# Minibinder design against a Methanoregulaceae PemK-like protein

A loop lysine, its backbone available for hydrogen bonding, stood out at this site on the PemK-like protein from Methanoregulaceae. Much of the remaining site lay on strands rich in leucine, isoleucine and glycine.

Target sequence: MKGKIVLLPFPFTDLTKAKLRPALIIFESTKDVIVSFISSKIPDTLLDTEILLAVTNKDFQLSGLKVDSVFKLDKIATILKELIIGEIGEVGSDLKKEINIKLNKIIQF

Starting 68-residue minibinder: DRAAIRRFKYALLDAAKTMSGPGVIRVLEPQRSRPGISEDFREALREVARAGIRMHPGNAGQFRELAQ

Predicted complex (target, then binder):
Amino acid sequence: MKGKIVLLPFPFTDLTKAKLRPALIIFESTKDVIVSFISSKIPDTLLDTEILLAVTNKDFQLSGLKVDSVFKLDKIATILKELIIGEIGEVGSDLKKEINIKLNKIIQF
Amino acid sequence: DRAAIRRFKYALLDAAKTMSGPGVIRVLEPQRSRPGISEDFREALREVARAGIRMHPGNAGQFRELAQ
Repeated sequence: MKGKIVLLPFPFTDLTKAKLRPALIIFESTKDVIVSFISSKIPDTLLDTEILLAVTNKDFQLSGLKVDSVFKLDKIATILKELIIGEIGEVGSDLKKEINIKLNKIIQF
Repeated sequence: DRAAIRRFKYALLDAAKTMSGPGVIRVLEPQRSRPGISEDFREALREVARAGIRMHPGNAGQFRELAQ
């Protein structure tokens, strides 16, 4: 499911206050996925770990999102697959290239 | 339980505010098809589908089908 955008509850430790949030799957194992979170709150200045997906992007409709959204590639979590509510979309090939560059900078020793 | 289903319905309606029509449909279709879901949960999914008709007029036909 790598490259899929999914809907999942957050925070995972208090489901009575959890909201359903979009997240990008960056790794899949047998029972878990690793995700990075997506936010509709657009900061004044993007961090080097953030990517803006604007509604005007040619592949925006693939995402299943409706508004300009920020991929927060440093906001990473390991999640049980059973907590995934569903897939809403996926990232396009150009966005994958940008994601790979930024993730490499975050996690490479 | 009914309270958990109601919380899930409202959480999904809130999330849908930033999702496309196709995005919402992609969530609803598999949830509707899961084996063993309660009638209360099925009705919650129908309520979300009905809201989808209003939120996404371009997908109204698909949402009407899901609301049945």

Initially, the binder's first helix rested against target Leu7, Leu20 and Ile85, while its end and the following loop hydrogen-bonded to target Lys66 and Gly64. The second helix met target Ile85, Gly86 and Ile88. All structures and binding outcomes here were computed, with no affinity experiments behind them.

## Candidate 1: T18F/H56F

Binder Thr18, in the first helix, shared a backbone hydrogen bond with target Lys66 and touched Val67, while binder His56, in a loop, rested against that lysine. Once both became phenylalanine, the binder was predicted to bind more tightly, and this became the working design.

Phe18 kept the backbone bond and reached target Leu7, Arg21 and Pro22, while Phe56 only grazed Lys66. Binder Ala16 also gained a backbone hydrogen bond to the lysine. Covering a largely nonpolar patch with a ring plausibly helped, although neither mutation was tested alone.

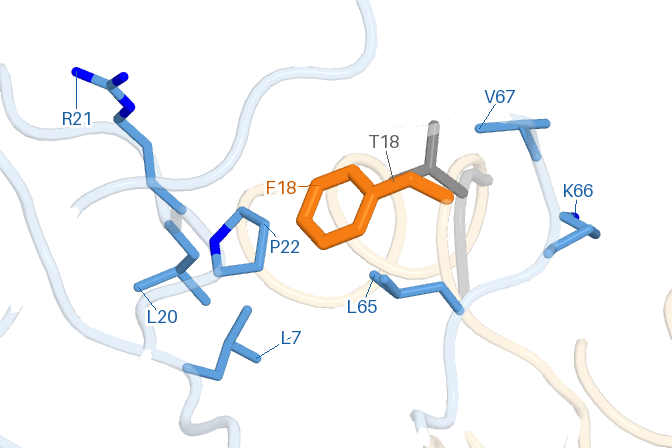
T18F near target Leu7, Arg21, Pro22 and Lys66, with the old side chain gray, the new one orange and target residues blue. Dashes in these pictures mark polar contacts in a single prediction; a bond that most other predictions lack is treated as absent in the text.

## Candidate 2: R26K

Binder Arg26, in the second helix, hydrogen-bonded to the backbone of target Ile88. Following R26K, the modelled complex showed essentially unchanged binding, and arginine stayed. Lys26 leaned against Ile88 without the bond, suggesting that this bond was dispensable.

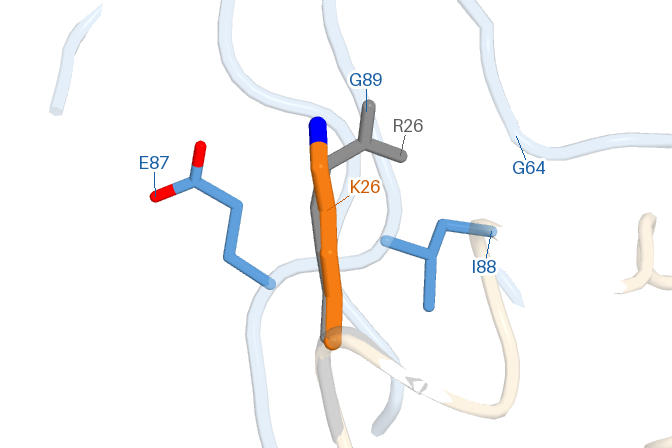
R26K beside target Glu87, Ile88 and Gly89.

## Candidate 3: G23S

Binder Gly23, in the second helix, only brushed target Gly64, Glu87 and Ile88. In the predictions, G23S appeared to boost binding, and it was carried forward. Ser23 nestled against Gly64 and Ile88 and hydrogen-bonded to the Gly64 backbone. A small side chain probably filled a gap, and replacing glycine may also have steadied the helix.

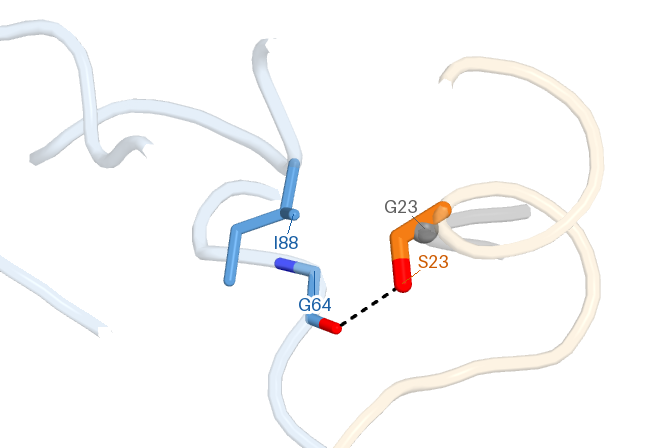
G23S beside target Gly64 and Ile88.

## Candidate 4: S23A

This mutation removed the hydroxyl from binder Ser23, which bonded to target Gly64 and touched Ile88. Under S23A, predicted affinity held steady, and serine was retained. Ala23 still touched both target residues, so the earlier gain likely owed more to packing or helix stability than to the hydrogen bond.

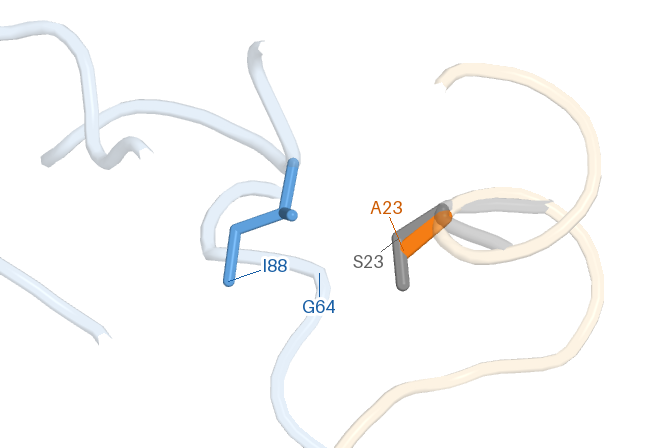
S23A beside target Gly64 and Ile88.

## Candidate 5: D14E

Binder Asp14, in the first helix, made only glancing contact with target Lys19. When D14E was introduced into the working design, computed binding stayed about level, and the mutation was not kept. Glu14 found no consistent partner, so the longer acid apparently offered nothing extra.

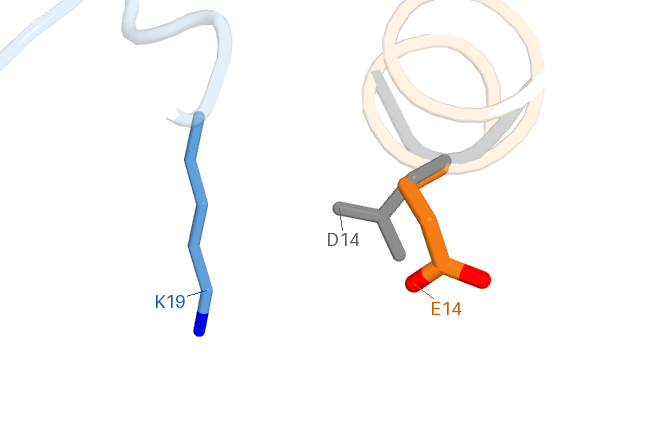
D14E near target Lys19.

## Candidate 6: V27R/Q31E

In the binder's second helix, Val27 lay against target Gly86, and Gln31 hydrogen-bonded to the backbone of target Ile85. The V27R/Q31E variant showed far poorer predicted binding and was dropped.

It could not be placed reliably on the target. Arginine may have been too large and polar for the valine's place, and glutamate cannot donate a side-chain hydrogen bond as glutamine can. Either mutation, or both, could have been responsible.

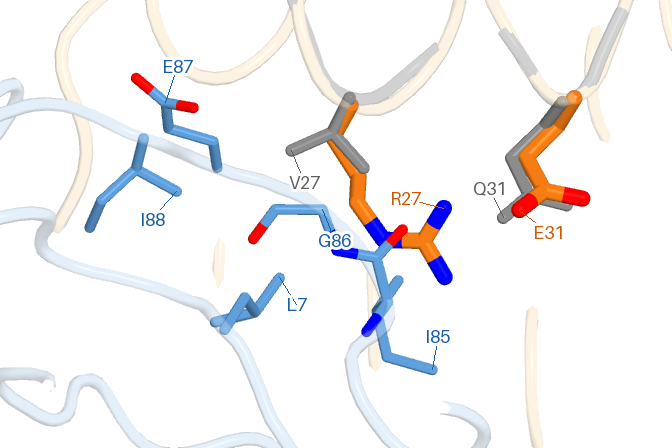
V27R/Q31E laid onto the earlier design's pose, near target Ile85, Gly86 and Glu87.

## Candidate 7: A15E

Binder Ala15, in the first helix, sat against target Leu7 and Leu20. Once A15E was introduced, the design became a much weaker binder in the model, and alanine stayed. No dependable binding arrangement emerged, probably because a larger, charged side chain fitted poorly against the two leucines.

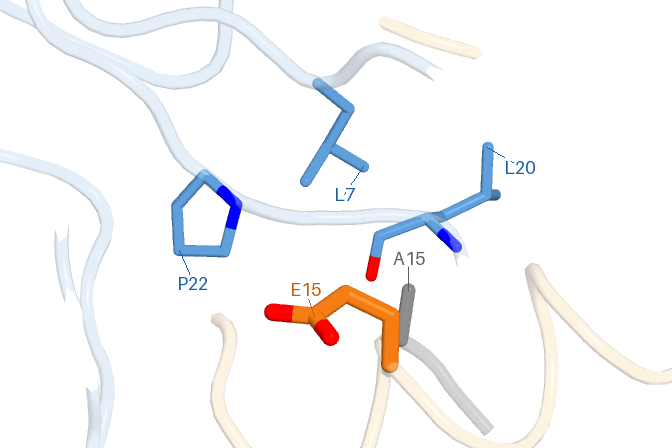
A15E near target Leu7, Leu20 and Pro22.

## Candidate 8: M19Y

Binder Met19, in the loop after the first helix, contacted target Leu7. Following M19Y, the complex showed severely impaired predicted binding, and the mutation was discarded. The binder's position became uncertain. Flexible methionine may have fitted a space that could not take a rigid ring with a polar tip.

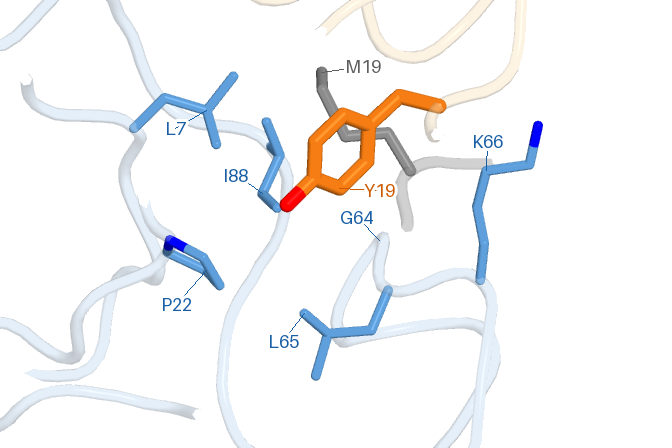
M19Y among target Leu7, Pro22, Leu65 and Ile88.

## Candidate 9: F56Q

In the current working design, the binder's loop residue Phe56 rested against target Lys66. By the calculations, F56Q appeared to compromise binding, so phenylalanine remained. Gln56 scarcely reached the lysine, and binder Arg7 lost contact with target Thr16. The ring may have covered the lysine's hydrocarbon stem better, or supported the binder's own fold.

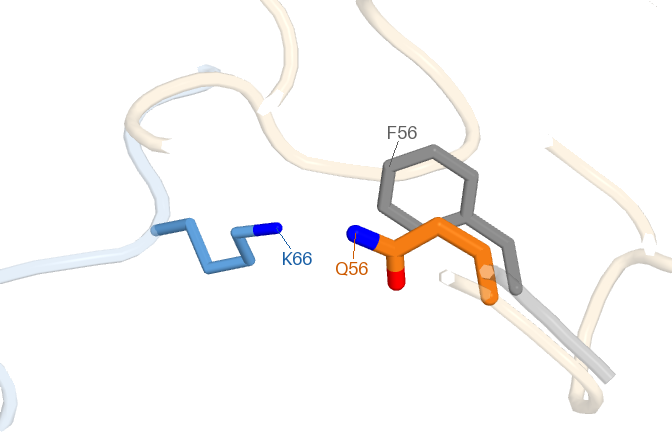
F56Q beside target Lys66.

## Candidate 10: K17D

Binder Lys17, late in the first helix, lightly touched target Lys66 and Val67. Under K17D, expected affinity was about the same, and the working design stood. Asp17 made a backbone hydrogen bond to Lys66. Such a bond needs no particular side chain, which may explain why reversing the charge mattered little.

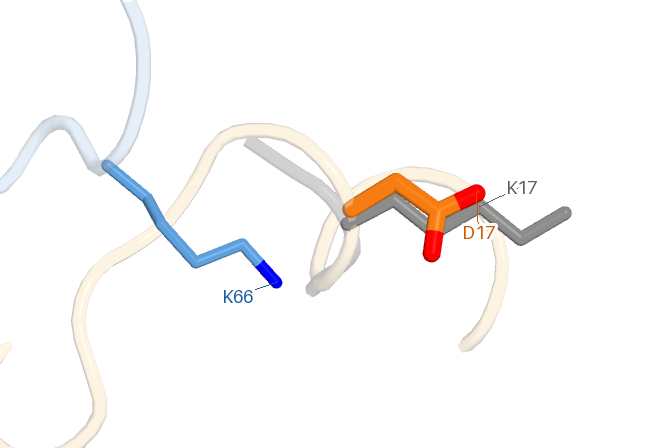
K17D beside target Lys66.

## Candidate 11: P30Y

Binder Pro30, in the second helix, had no lasting contact with the target. When P30Y was introduced, modelled binding improved, and the mutation joined the working design. Tyr30 lay against target Ile85 and Gly86. Glycine leaves a strand's backbone open to a flat ring, so the added packing probably helped, as removing a proline from the helix may also have done.

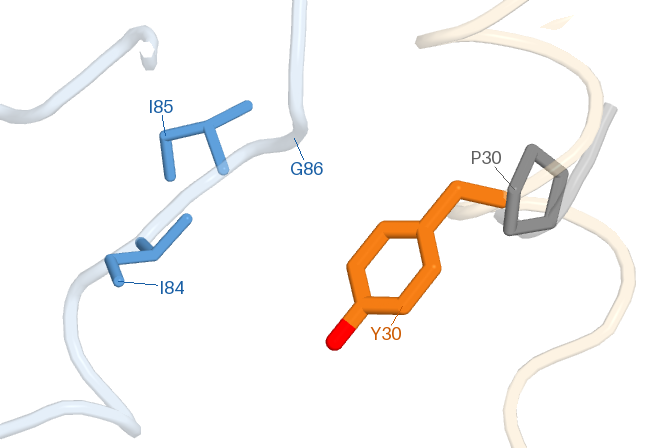
P30Y near target Ile84, Ile85 and Gly86.

## Candidate 12: M19Y

Binder Met19, still touching target Leu7, was changed to tyrosine in the updated working design. The M19Y variant showed far poorer computed binding and was set aside. Again no trustworthy placement was found, suggesting a local misfit that the new contacts on the second helix could not offset.

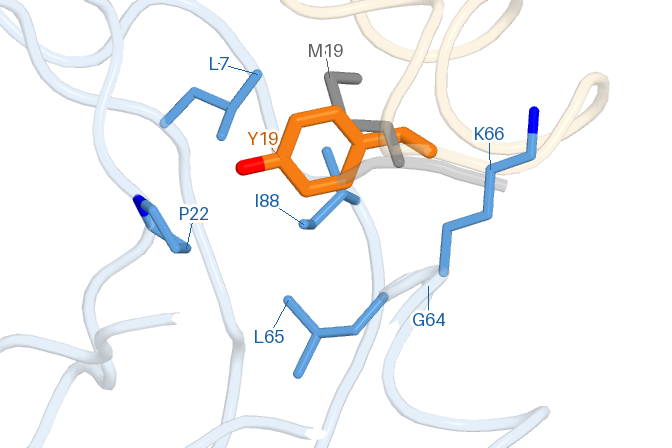
M19Y among target Leu7, Pro22, Leu65 and Ile88.

## Candidate 13: A15T/F56L

Binder Ala15 contacted target Leu7, while binder Phe56 now only skimmed target Lys66. Once A15T/F56L was introduced, the binder was predicted to be much weaker, and neither mutation was kept.

Thr15 touched target Leu7 and Leu20, and Leu56 remained marginal. Binder Met19 and Ser23 gained, respectively, packing and a hydrogen bond with target Ile88, and binder Val27 shifted from target Gly86 to Leu7. Binder Phe18 lost its packing with target Arg21, as did binder Ser20 with target Gly64. Branched threonine may have nudged the interface out of alignment, but its effect could not be separated from that of F56L.

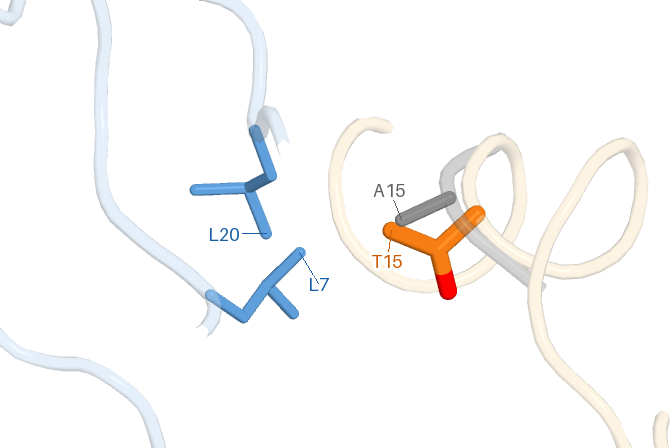
A15T beside target Leu7 and Leu20.

## Candidate 14: R26K

Binder Arg26 now touched target Glu87 as well as bonding to the Ile88 backbone. Following R26K, the complex showed little change in predicted binding, and arginine again stayed. Lys26 kept the Glu87 contact and formed a salt bridge there, which perhaps just compensated for the lost hydrogen bond.

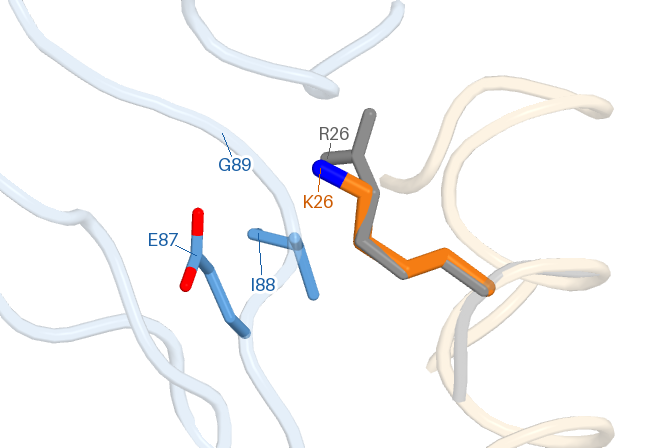
R26K beside target Glu87, Ile88 and Gly89.

## Candidate 15: D1S/S23A

Asp1, at the binder's N-terminus, had no stable target contact, whereas binder Ser23 bonded to target Gly64 and touched Ile88. In the model, D1S/S23A appeared neutral, and it was not adopted. Ser1 remained unengaged, and binder Tyr30 lost contact with target Gly86. Ala23 preserved the serine's packing, again suggesting that the hydroxyl was optional.

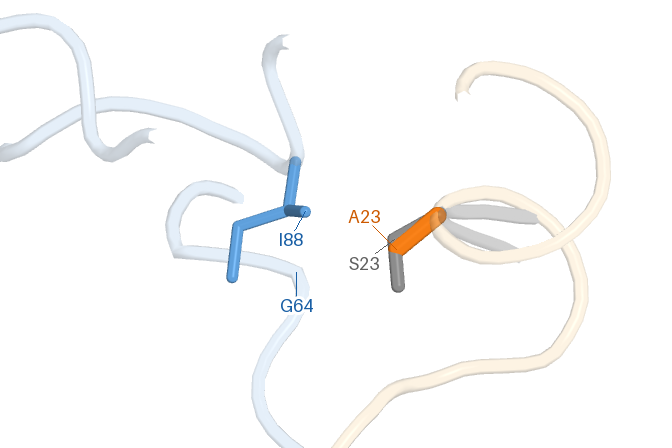
S23A beside target Gly64 and Ile88.

## Candidate 16: A11Y

Binder Ala11, in the first helix, rested on target Leu20. Under A11Y, predicted affinity went down, and alanine was retained. Tyr11 spread across target Lys17, Ala18, Lys19 and Leu20, but binder Arg7 lost contact with target Thr16. Despite its wider reach, the ring may have propped this end of the helix away from the target.

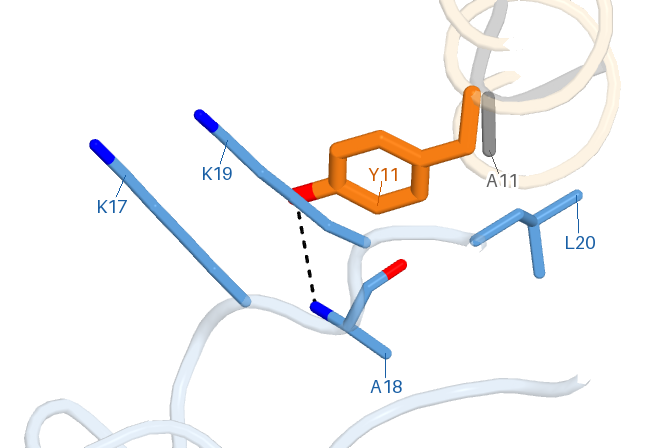
A11Y near target Lys17, Ala18, Lys19 and Leu20.

## The final design

Candidate 11 was the best overall, carrying T18F/G23S/P30Y/H56F. It was predicted to bind far better than the starting design, with a confidently modelled interface.

Final sequence: DRAAIRRFKYALLDAAKFMSGPSVIRVLEYQRSRPGISEDFREALREVARAGIRMFPGNAGQFRELAQ

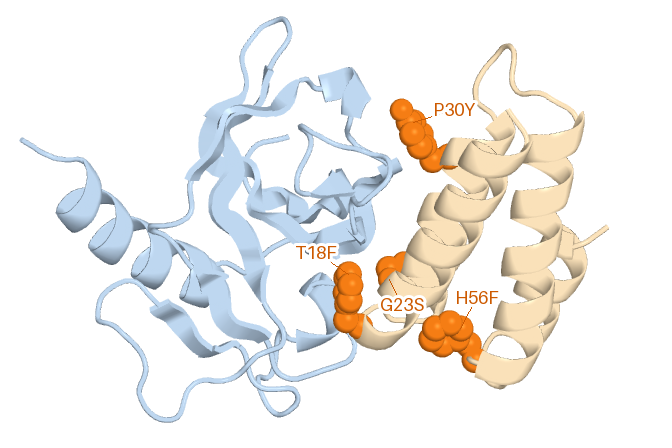
The whole final complex, with the target pale blue, the binder pale orange and side chains that differ from the start as orange spheres.

## What the predictions favored

The predictions favored nonpolar cover for the target's strands. Binder Ala11, Leu12, Ala15 and Met19 covered target Leu7 and Leu20, while aromatic rings at binder positions 18 and 30 reached the patches around target Pro22 and Ile85. Phenylalanine was preferred to glutamine at position 56. Binder residues 16 to 18 and Ser20 held the target's Gly64 and Lys66 through backbone hydrogen bonds. Position 23 suited serine or alanine over glycine, and position 26 accepted arginine or lysine.

The models disfavored tyrosine at binder positions 11 and 19, glutamate at 15, and the pairs A15T/F56L and V27R/Q31E. They pointed toward keeping both alanines small, Met19 flexible, and Val27 and Gln31 uncharged, with rings added only where there appeared to be room.